# Substitutions in an antibody Fv against Q39962

The target is the protein with UniProt accession Q39962: DPTDGFTEVPLTEDNFVIQKPYDKPLNDRYSYKNGIRRLWVYENDKPFKVGSPTRPRTEIRIKGHDYSSGVWQFEGQVHVPEGTSGVTVMQVFGAVNKATALQLRVYNGDLKSYKSNSVATDIYNKWLRVNVIHKVGKGEITVFINGQQKLVVNDDGPAEHYFKCGVYAAPDGSSNYMESRWKNIKLYKSDNK

The starting antibody, numbered sequentially along each chain: VH: QVQLVQSGAEVKKPGASVKVSCKASWYTFTEYWYMAWVRQAPGQGLEWMGLIYPSSGSTWYAQKFQGRVTMTRDTSTSTVYMELSSLRSEDTAVYYCARGHYEEYMDYWGQGTLVTVSS VL: EIVLTQSPDFQSVTPKEKVTITCQASQSIGDFLLWYQQKPDQSPKLLIKYAEESYKGVPSRFSGSGSGTDFTLTINSLEAEDAATYYCQQYEYYADLTFGGGTKVEIK

Computed backbone of the complex, before any changes:
């Protein structure tokens, strides 16, 4: 199990900061009911911040546990409804040569690292358990789907890092409507250095 | 490692223009980064001048500099430029470039370029 | 334009004593406020992000507090190497990434 050797870092609602179109009230793009966080956005929505040319997003930014060393793990379960495509659903923020060390994106029911490395196929309309381990000292990120290792990539150098999940329209184009549902979001830190 | 290397010091007369360059050491400008320009007159505080998004070329200028500042980039050389026209003695300052992500803080600063405007 | 007003402009402080610096925004910026330290002839260094979160490598004697329009940087026990000028900056509105006027801190 990918959580073997890890200690859970407790999270409260204060750690789940929602980044959303700046002109929308929270309930217009986010809900949290029965343990399920629903995040959605439209292609023509405003960016997160006034004056930003970035694409629209509704994402959970895990606040309060930014890291630059050690071994850290994100865990969550994601459900992506059919019709959502061209969208980042999970990311490790922070890198030297680009903004992020990892983006897990959905293209036509396939989960990929950015546009290239396949992680899972036929993912629509079912729950997937996602585990992402970042070994900062090795510069290495490992992705697990349903407890099985699917991908190992380099993290692209030292930075301050944090985890995000939700929906973020990809720069190369997206569906008009984008949604992901998340439950059981957890953060872990390894006892090993 | 990321480095921002700025062009050398300049001495200008009032009414002239100055163009300062800022070269990034990495291979590509990412679509998520911006480059801000910040100046600091001798003994004074930090003053935001504006920013450019190198991937698109889009710019935002502080109202104080609107009409006098132009920011451009050359993606093939990973370089951004700041040009300030109609220079006055009060434009004497160290000019910094700094890189940041749209939703986060500026993480790397250039070494600064001293521009002296004297008659 | 968002104006950030820092106070005081200058402090001369005995080592080991507490330093308090304030920053007031002309309109709400939530918690999107940064604190920088700048030593003579150096580029600014980030100390505090999101108003209250320490950046990596920042000594625990530095802390930030506040939200909305009123923010404070505190140095709980001033060390000699803390003699510097301190600036706040807002990053809620990217069309207007303004700085405060600065607070110079000297060792008495």
């Amino acid at each position: 199990d990918p959580t073997d050797g890890f200690t859970e870092v407790p999270l409260t609602e204060d750690n789940f900061v929602i980044q959303k179109p700046y002109d929308k009230p929270l309930n217009d793009r986010y809900s949290y009911k029965n343990g399920i966080r629903r995040l959605w956005v439209y292609e023509n929505d405003k960016p997160f911040k006034v004056g930003s040319p970035t694409r629209p997003r509704t994402e959970i930014r895990i606040k309060g546990h930014d890291y630059s060393s050690g071994v850290w793990q994100f865990e969550g379960q994601v459900h992506v409804p059919e019709g959502t495509s061209g969208v980042t659903v999970m990311q490790v923020f922070g890198a030297v040569n680009k903004a992020t060390a990892l983006q897990l994106r959905v293209y036509n029911g396939d989960l990929k690292s950015y546009k290239s490395n396949s992680v899972a196929t036929d993912i629509y309309n079912k729950w997937l358990r996602v585990n992402v381990i970042h070994k900062v000292g090795k510069g290495e990120i490992t992705v697990f789907i349903n407890g099985q290792q699917k991908l190992v990539v380099n993290d692209d150098g030292p930075a301050e890092h944090y985890f995000k999940c939700g929906v973020y329209a990809a720069p190369d184009g997206s569906s008009n409507y984008m949604e992901s549902r998340w439950k059981n979001i957890k953060l872990y830190k390894s006892d090993n250095k | 490692q990321v480095q921002l290397v700025q062009s050398g010091a300049e001495v200008k007369k009032p009414g002239a223009s100055v163009k300062v360059s800022c070269k990034a050491s990495w291979y590509t400008f990412t679509e998520y980064w911006y480059m801000a320009w910040v100046r600091q007159a001798p003994g004074q505080g930090l003053e935001w001048m504006g920013l450019i998004y190198p991937s698109s070329g889009s710019t935002w200028y502080a109202q104080k500099f609107q009409g006098r500042v132009t920011m451009t980039r050359d993606t093939s050389t990973s370089t951004v430029y700041m040009e300030l026209s109609s220079l006055r003695s009060e434009d004497t300052a160290v000019y910094y470039c700094a890189r940041g992500h749209y939703e986060e803080y500026m993480d790397y600063w250039g070494q600064g370029t001293l521009v002296t405007v004297s008659s | 334009e968002i104006v950030l007003t820092q106070s005081p402009d200058f402090q001369s402080v005995t080592p080991k004593e507490k330093v308090t610096i304030t920053c007031q925004a002309s309109q709400s910026i939530g918690d999107f406020l940064l604190w920088y330290q700048q030593k003579p002839d150096q580029s600014p260094k980030l100390l505090i992000k999101y108003a209250e979160e320490s950046y990596k490598g920042v000594p625990s004697r530095f802390s930030g507090s506040g939200s909305g329009t009123d923010f404070t940087l505190t140095i709980n026990s001033l060390e000699a190497e803390d003699a510097a000028t301190y600036y706040c900056q807002q990053y809620e509105y990217y069309a207007d990434l303004t700085f405060g006027g600065g607070t110079k801190v000297e060792i008495k």

All structures and outcomes here come from computational prediction, and none has been confirmed by experiment.

## VH Y105R

Q: What happens when arginine replaces the tyrosine at VH 105 in CDR-H3?

A: The candidate is expected to be a far weaker binder than the starting antibody. VH Y105 only grazes target E160, and arginine might seem a natural partner for that acid. Yet no reliable complex is predicted, so any explanation is tentative: the site may need an aromatic ring.

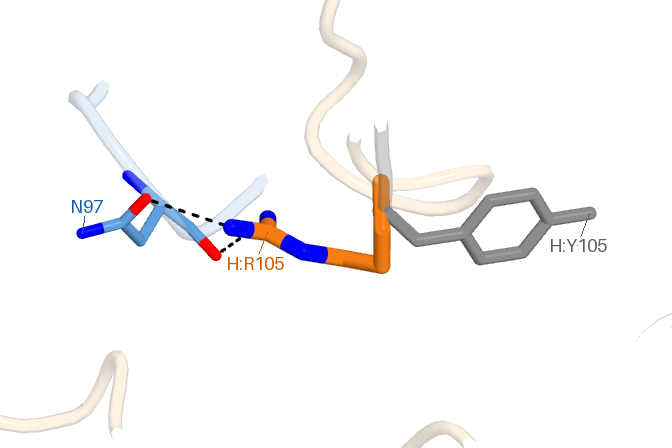
VH Y105R near target N97, with the old binder laid onto the new pose, the old side chain gray, the new one orange and the target blue. The close-ups each come from a single predicted structure, whose polar contacts are dashed; the description keeps to bonds found in a majority of the models.

## VL K49E and Y91D

Q: How does the antibody fare with two new acids, VL K49E in the framework and VL Y91D in CDR-L3?

A: A far weaker binder is expected, with no dependable pose. VL K49 forms salt bridges with target D66 and E160, which glutamate would probably repel. VL Y91 hydrogen-bonds through its backbone to the target's own K49. This candidate cannot separate the two effects.

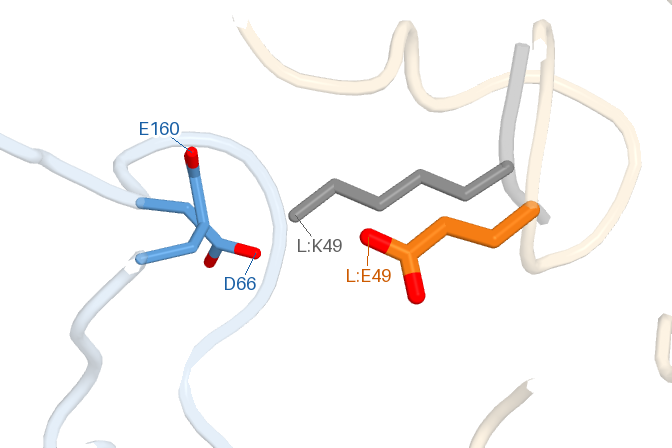
VL K49E with target D66 and E160.

## VH Y105W and VL K56R

Q: What about pairing VH Y105W in CDR-H3 with VL K56R in CDR-L2?

A: This is expected to be a far stronger binder, and it becomes the parent sequence, the basis for further comparison. Tryptophan packs against target E160, which tyrosine only brushed. VL R56 keeps lysine's packing and backbone hydrogen bond with E160 and also reaches target S68 and A159. VL K49 now rests against E160 too. The larger side chains plausibly enclose this loop more fully, though neither can be credited alone.

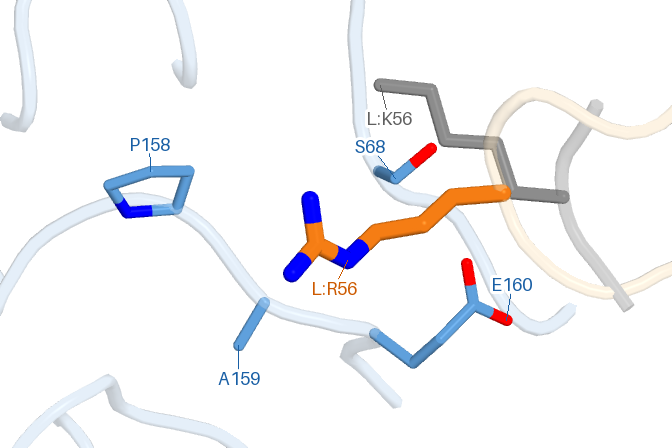
VL K56R with target S68, P158, A159 and E160.

## VH Y32L

Q: What does exchanging a ring for a branched side chain do at VH 32 in CDR-H1?

A: Predicted binding is about the same, and the parent sequence stands. Tyrosine lies against target A99, while leucine meets both A99 and Y168. Elsewhere, VL gains and loses hydrogen bonds. Nonpolar packing seems sufficient here, with or without a ring.

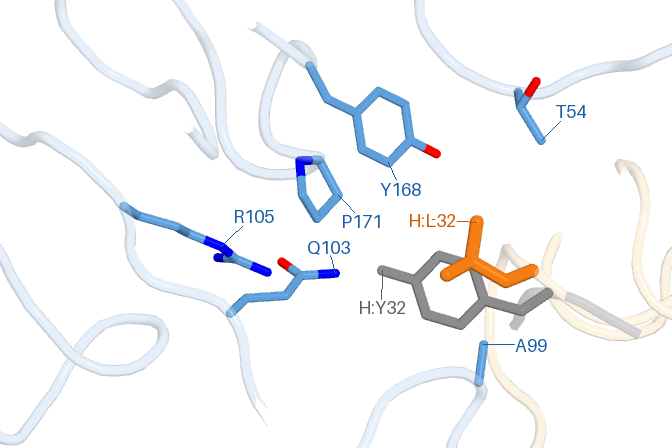
VH Y32L with target residues including A99, Y168 and P171.

## VH W26A

Q: Suppose the bulky VH W26 in CDR-H1 shrinks to alanine. What follows?

A: The candidate is expected to be a comparable binder and is not kept. Tryptophan only skims target N97, and alanine only skims V96. Nearby, VH T28 gains hydrogen bonds to target N97, while VH W33 loses its packing against target K98. The ring at position 26 appears to contribute little.

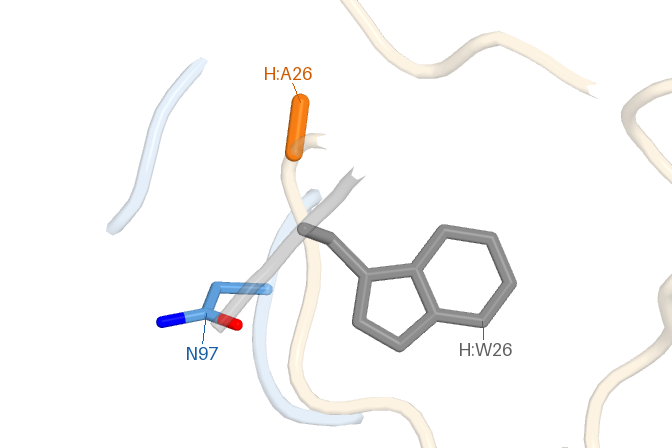
VH W26A with target N97.

## VH W26G

Q: And if the same position becomes glycine?

A: A stronger binder is expected, and VH W26G joins the parent sequence. Glycine makes only glancing contact with target V96 and N97, and VH W33 again loses its packing against target K98, so the contacts do not explain the gain. Since alanine also removes the ring without benefit, glycine's backbone freedom may be what suits this loop.

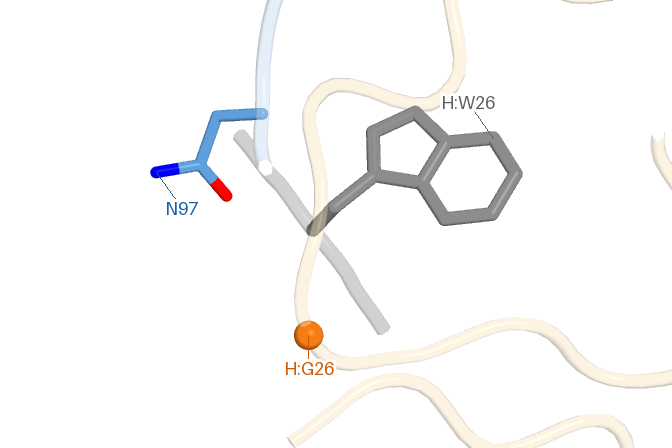
VH W26G with target N97.

## VL R56Y

Q: How does tyrosine compare with arginine at VL 56 in CDR-L2?

A: The candidate is expected to be a far weaker binder. Local contacts hardly show why: tyrosine keeps the packing against target S68 and E160, retains the backbone hydrogen bond and adds A159. Farther away, CDR-H1 gains packing, but VH E103 loses contact with target K49 and S52. Removing a positive charge beside the acidic E160 is one plausible cost.

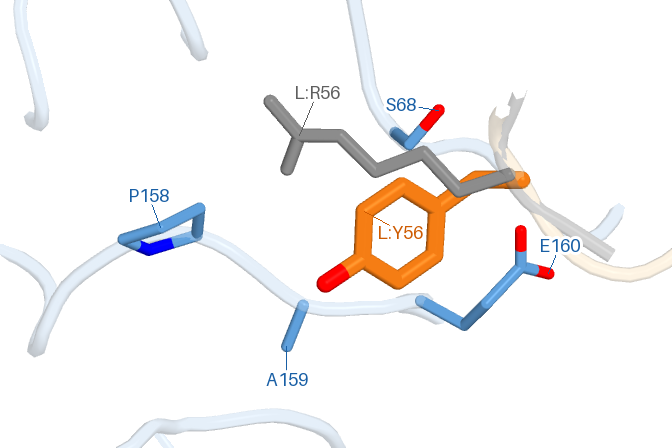
VL R56Y with target S68, P158, A159 and E160.

## VL K49Q

Q: Framework residue VL K49 sits near target R61, a like charge, as well as two acids. What does neutral glutamine do there?

A: The expectation is a far weaker binder, for which no trustworthy pose emerges. Glutamine would relieve repulsion from R61, but it cannot form lysine's salt bridges to target D66 and E160. Those attractions seem to matter more.

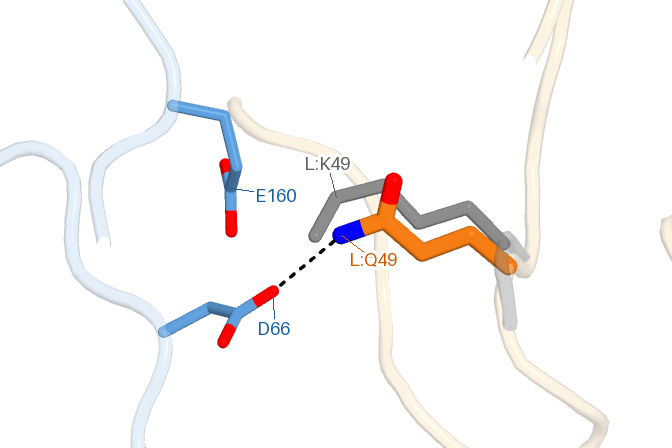
VL K49Q with target D66 and E160.

## VL A95S

Q: What comes of adding a hydroxyl in CDR-L3 through VL A95S?

A: Expected binding is essentially unchanged, so alanine stays. Neither residue holds a steady contact with the target. Additions elsewhere, including hydrogen bonds from VH E103 and VL R56 to the target backbone, bring no clear advantage.

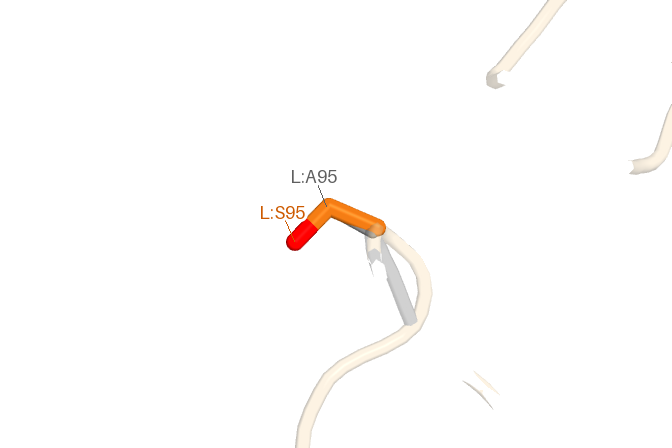
VL A95S, with no target residue close enough to be drawn.

## VL A95N

Q: And with a longer polar side chain, VL A95N?

A: This too is expected to be a similar binder, and it is set aside. Unlike alanine, asparagine just reaches target V50, and VL Y93 also gains packing there. Polar groups at position 95 apparently find no useful partner.

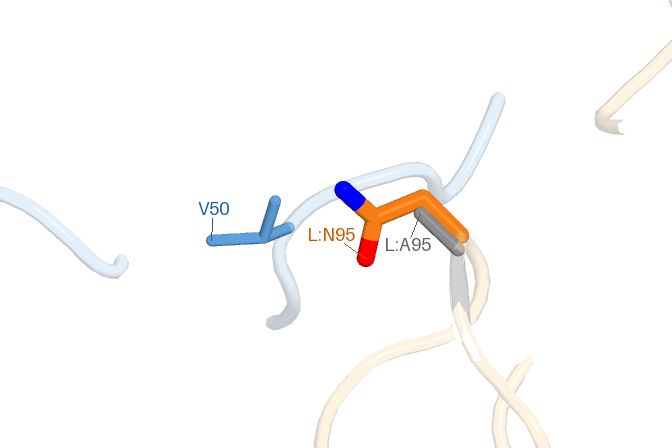
VL A95N with target V50.

## VL A95P

Q: What does proline do at this position?

A: The candidate is expected to be a stronger binder, and VL A95P is carried forward. Where alanine had no steady contact, proline lightly touches target V50. So does asparagine, making that contact an unlikely explanation. Proline restricts the backbone and may hold CDR-L3 in a shape that fits the target.

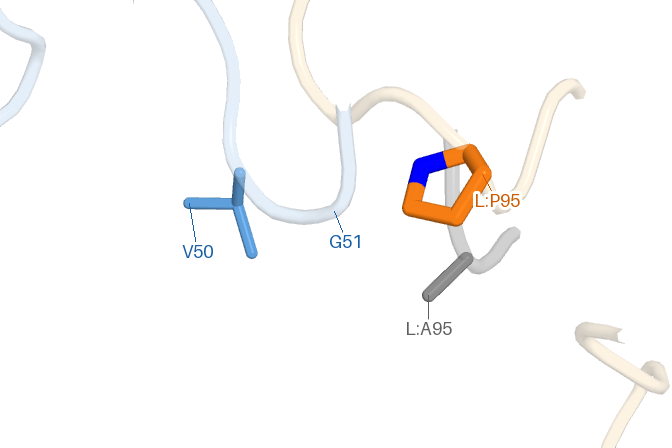
VL A95P with target V50 and G51.

## VL E53Y

Q: VL E53 in CDR-L2 lies near another acid, target D66. What happens when it becomes tyrosine?

A: A weaker binder is expected. Despite the like charge, glutamate packs against target G64 and D66 and hydrogen-bonds to their backbone. Tyrosine keeps only the G64 packing. Several VH contacts also rearrange, with VH R99 losing its bond to target V96. The lost hydrogen bonds probably outweigh any relief from repulsion.

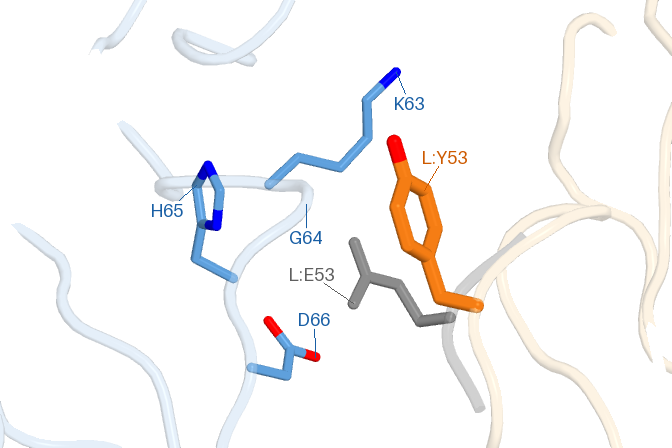
VL E53Y with target K63, G64, H65 and D66.

## VL K49H

Q: How does histidine fare at framework position VL 49?

A: This candidate is expected to be a far weaker binder. Lysine's salt bridges give way to marginal contact with target R61, D66 and E160, and VH W33 and Y53 lose hydrogen bonds to the target backbone. Histidine is shorter and mostly neutral, so, as with glutamine, the likely deficit is a positive charge that reaches both acids.

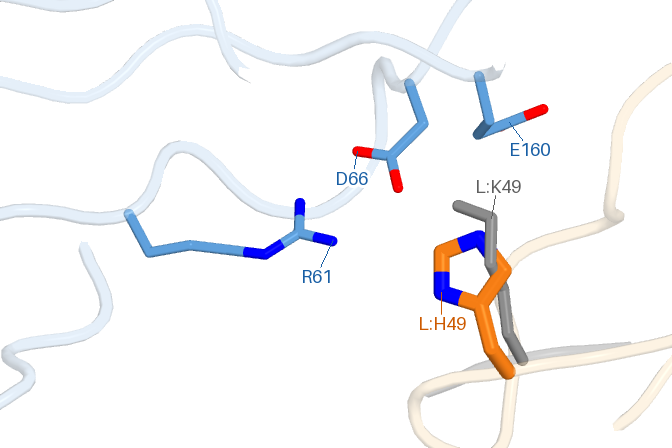
VL K49H with target R61, D66 and E160.

## VH Y27E and VL E53R

Q: What results from combining VH Y27E in CDR-H1 with VL E53R in CDR-L2?

A: A far weaker binder is expected, and the parent sequence is retained. VH Y27 brushes target V96 and N97, whereas glutamate makes no lasting contact. VL R53 still bonds to the backbone of target G64 and D66 but no longer packs against D66. The pose shifts, with VH E31 meeting target P53 and T54 while VH Y32, W33 and Y53 lose contacts. Either substitution, or both, could be responsible.

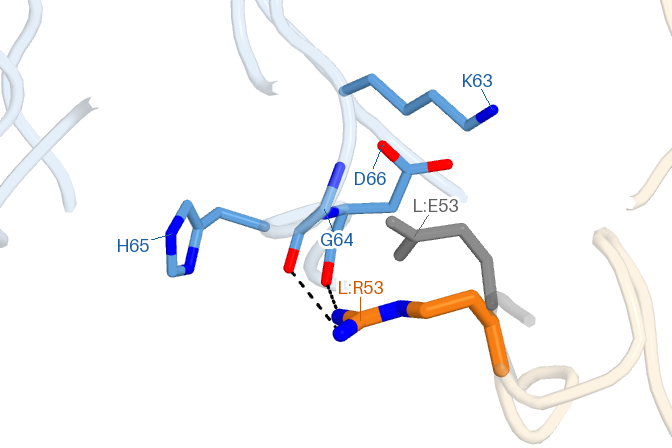
VL E53R with target K63, G64, H65 and D66.

## The final sequence and what the predictions favor

The best candidate carries VH W26G and Y105W with VL K56R and A95P, and it is expected to be a far stronger binder than the starting antibody.

Its sequence: VH: QVQLVQSGAEVKKPGASVKVSCKASGYTFTEYWYMAWVRQAPGQGLEWMGLIYPSSGSTWYAQKFQGRVTMTRDTSTSTVYMELSSLRSEDTAVYYCARGHYEEWMDYWGQGTLVTVSS VL: EIVLTQSPDFQSVTPKEKVTITCQASQSIGDFLLWYQQKPDQSPKLLIKYAEESYRGVPSRFSGSGSGTDFTLTINSLEAEDAATYYCQQYEYYPDLTFGGGTKVEIK

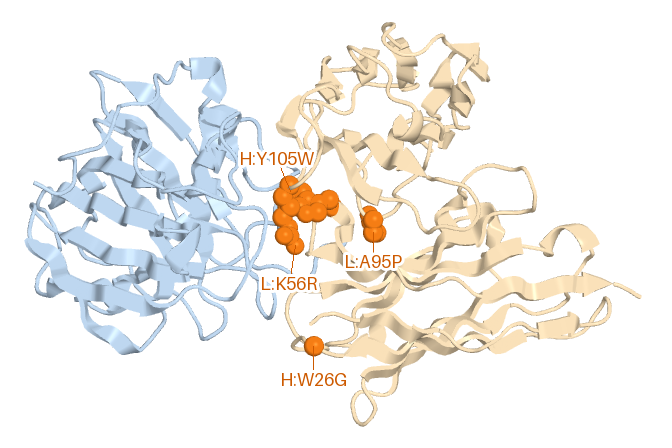
The final complex, with the target pale blue, the binder pale orange and side chains that differ from the start as orange spheres.

The predictions favor positive charge and close packing around target D66 and E160. Lysine at VL 49 bridges both acids, while arginine at VL 56 and tryptophan at VH 105, favored as a pair, pack against E160. In the final model, that tryptophan also meets target F93 and Y162. Glutamate at VL 53 suits the backbone of target G64 and D66.

Other modelled contacts are untested by substitution. VH E103 pairs with target R57, VL D31 with target K63 and VL E92 with target K49, while VH W33, VH Y102 and VL F32 lay aromatic rings against target loops.

At the margins, the predictions favor glycine at VH 26 and proline at VL 95, probably for loop shape. They disfavor replacing VL K49, putting tyrosine at VL 53 or VL 56, and placing arginine at VH 105.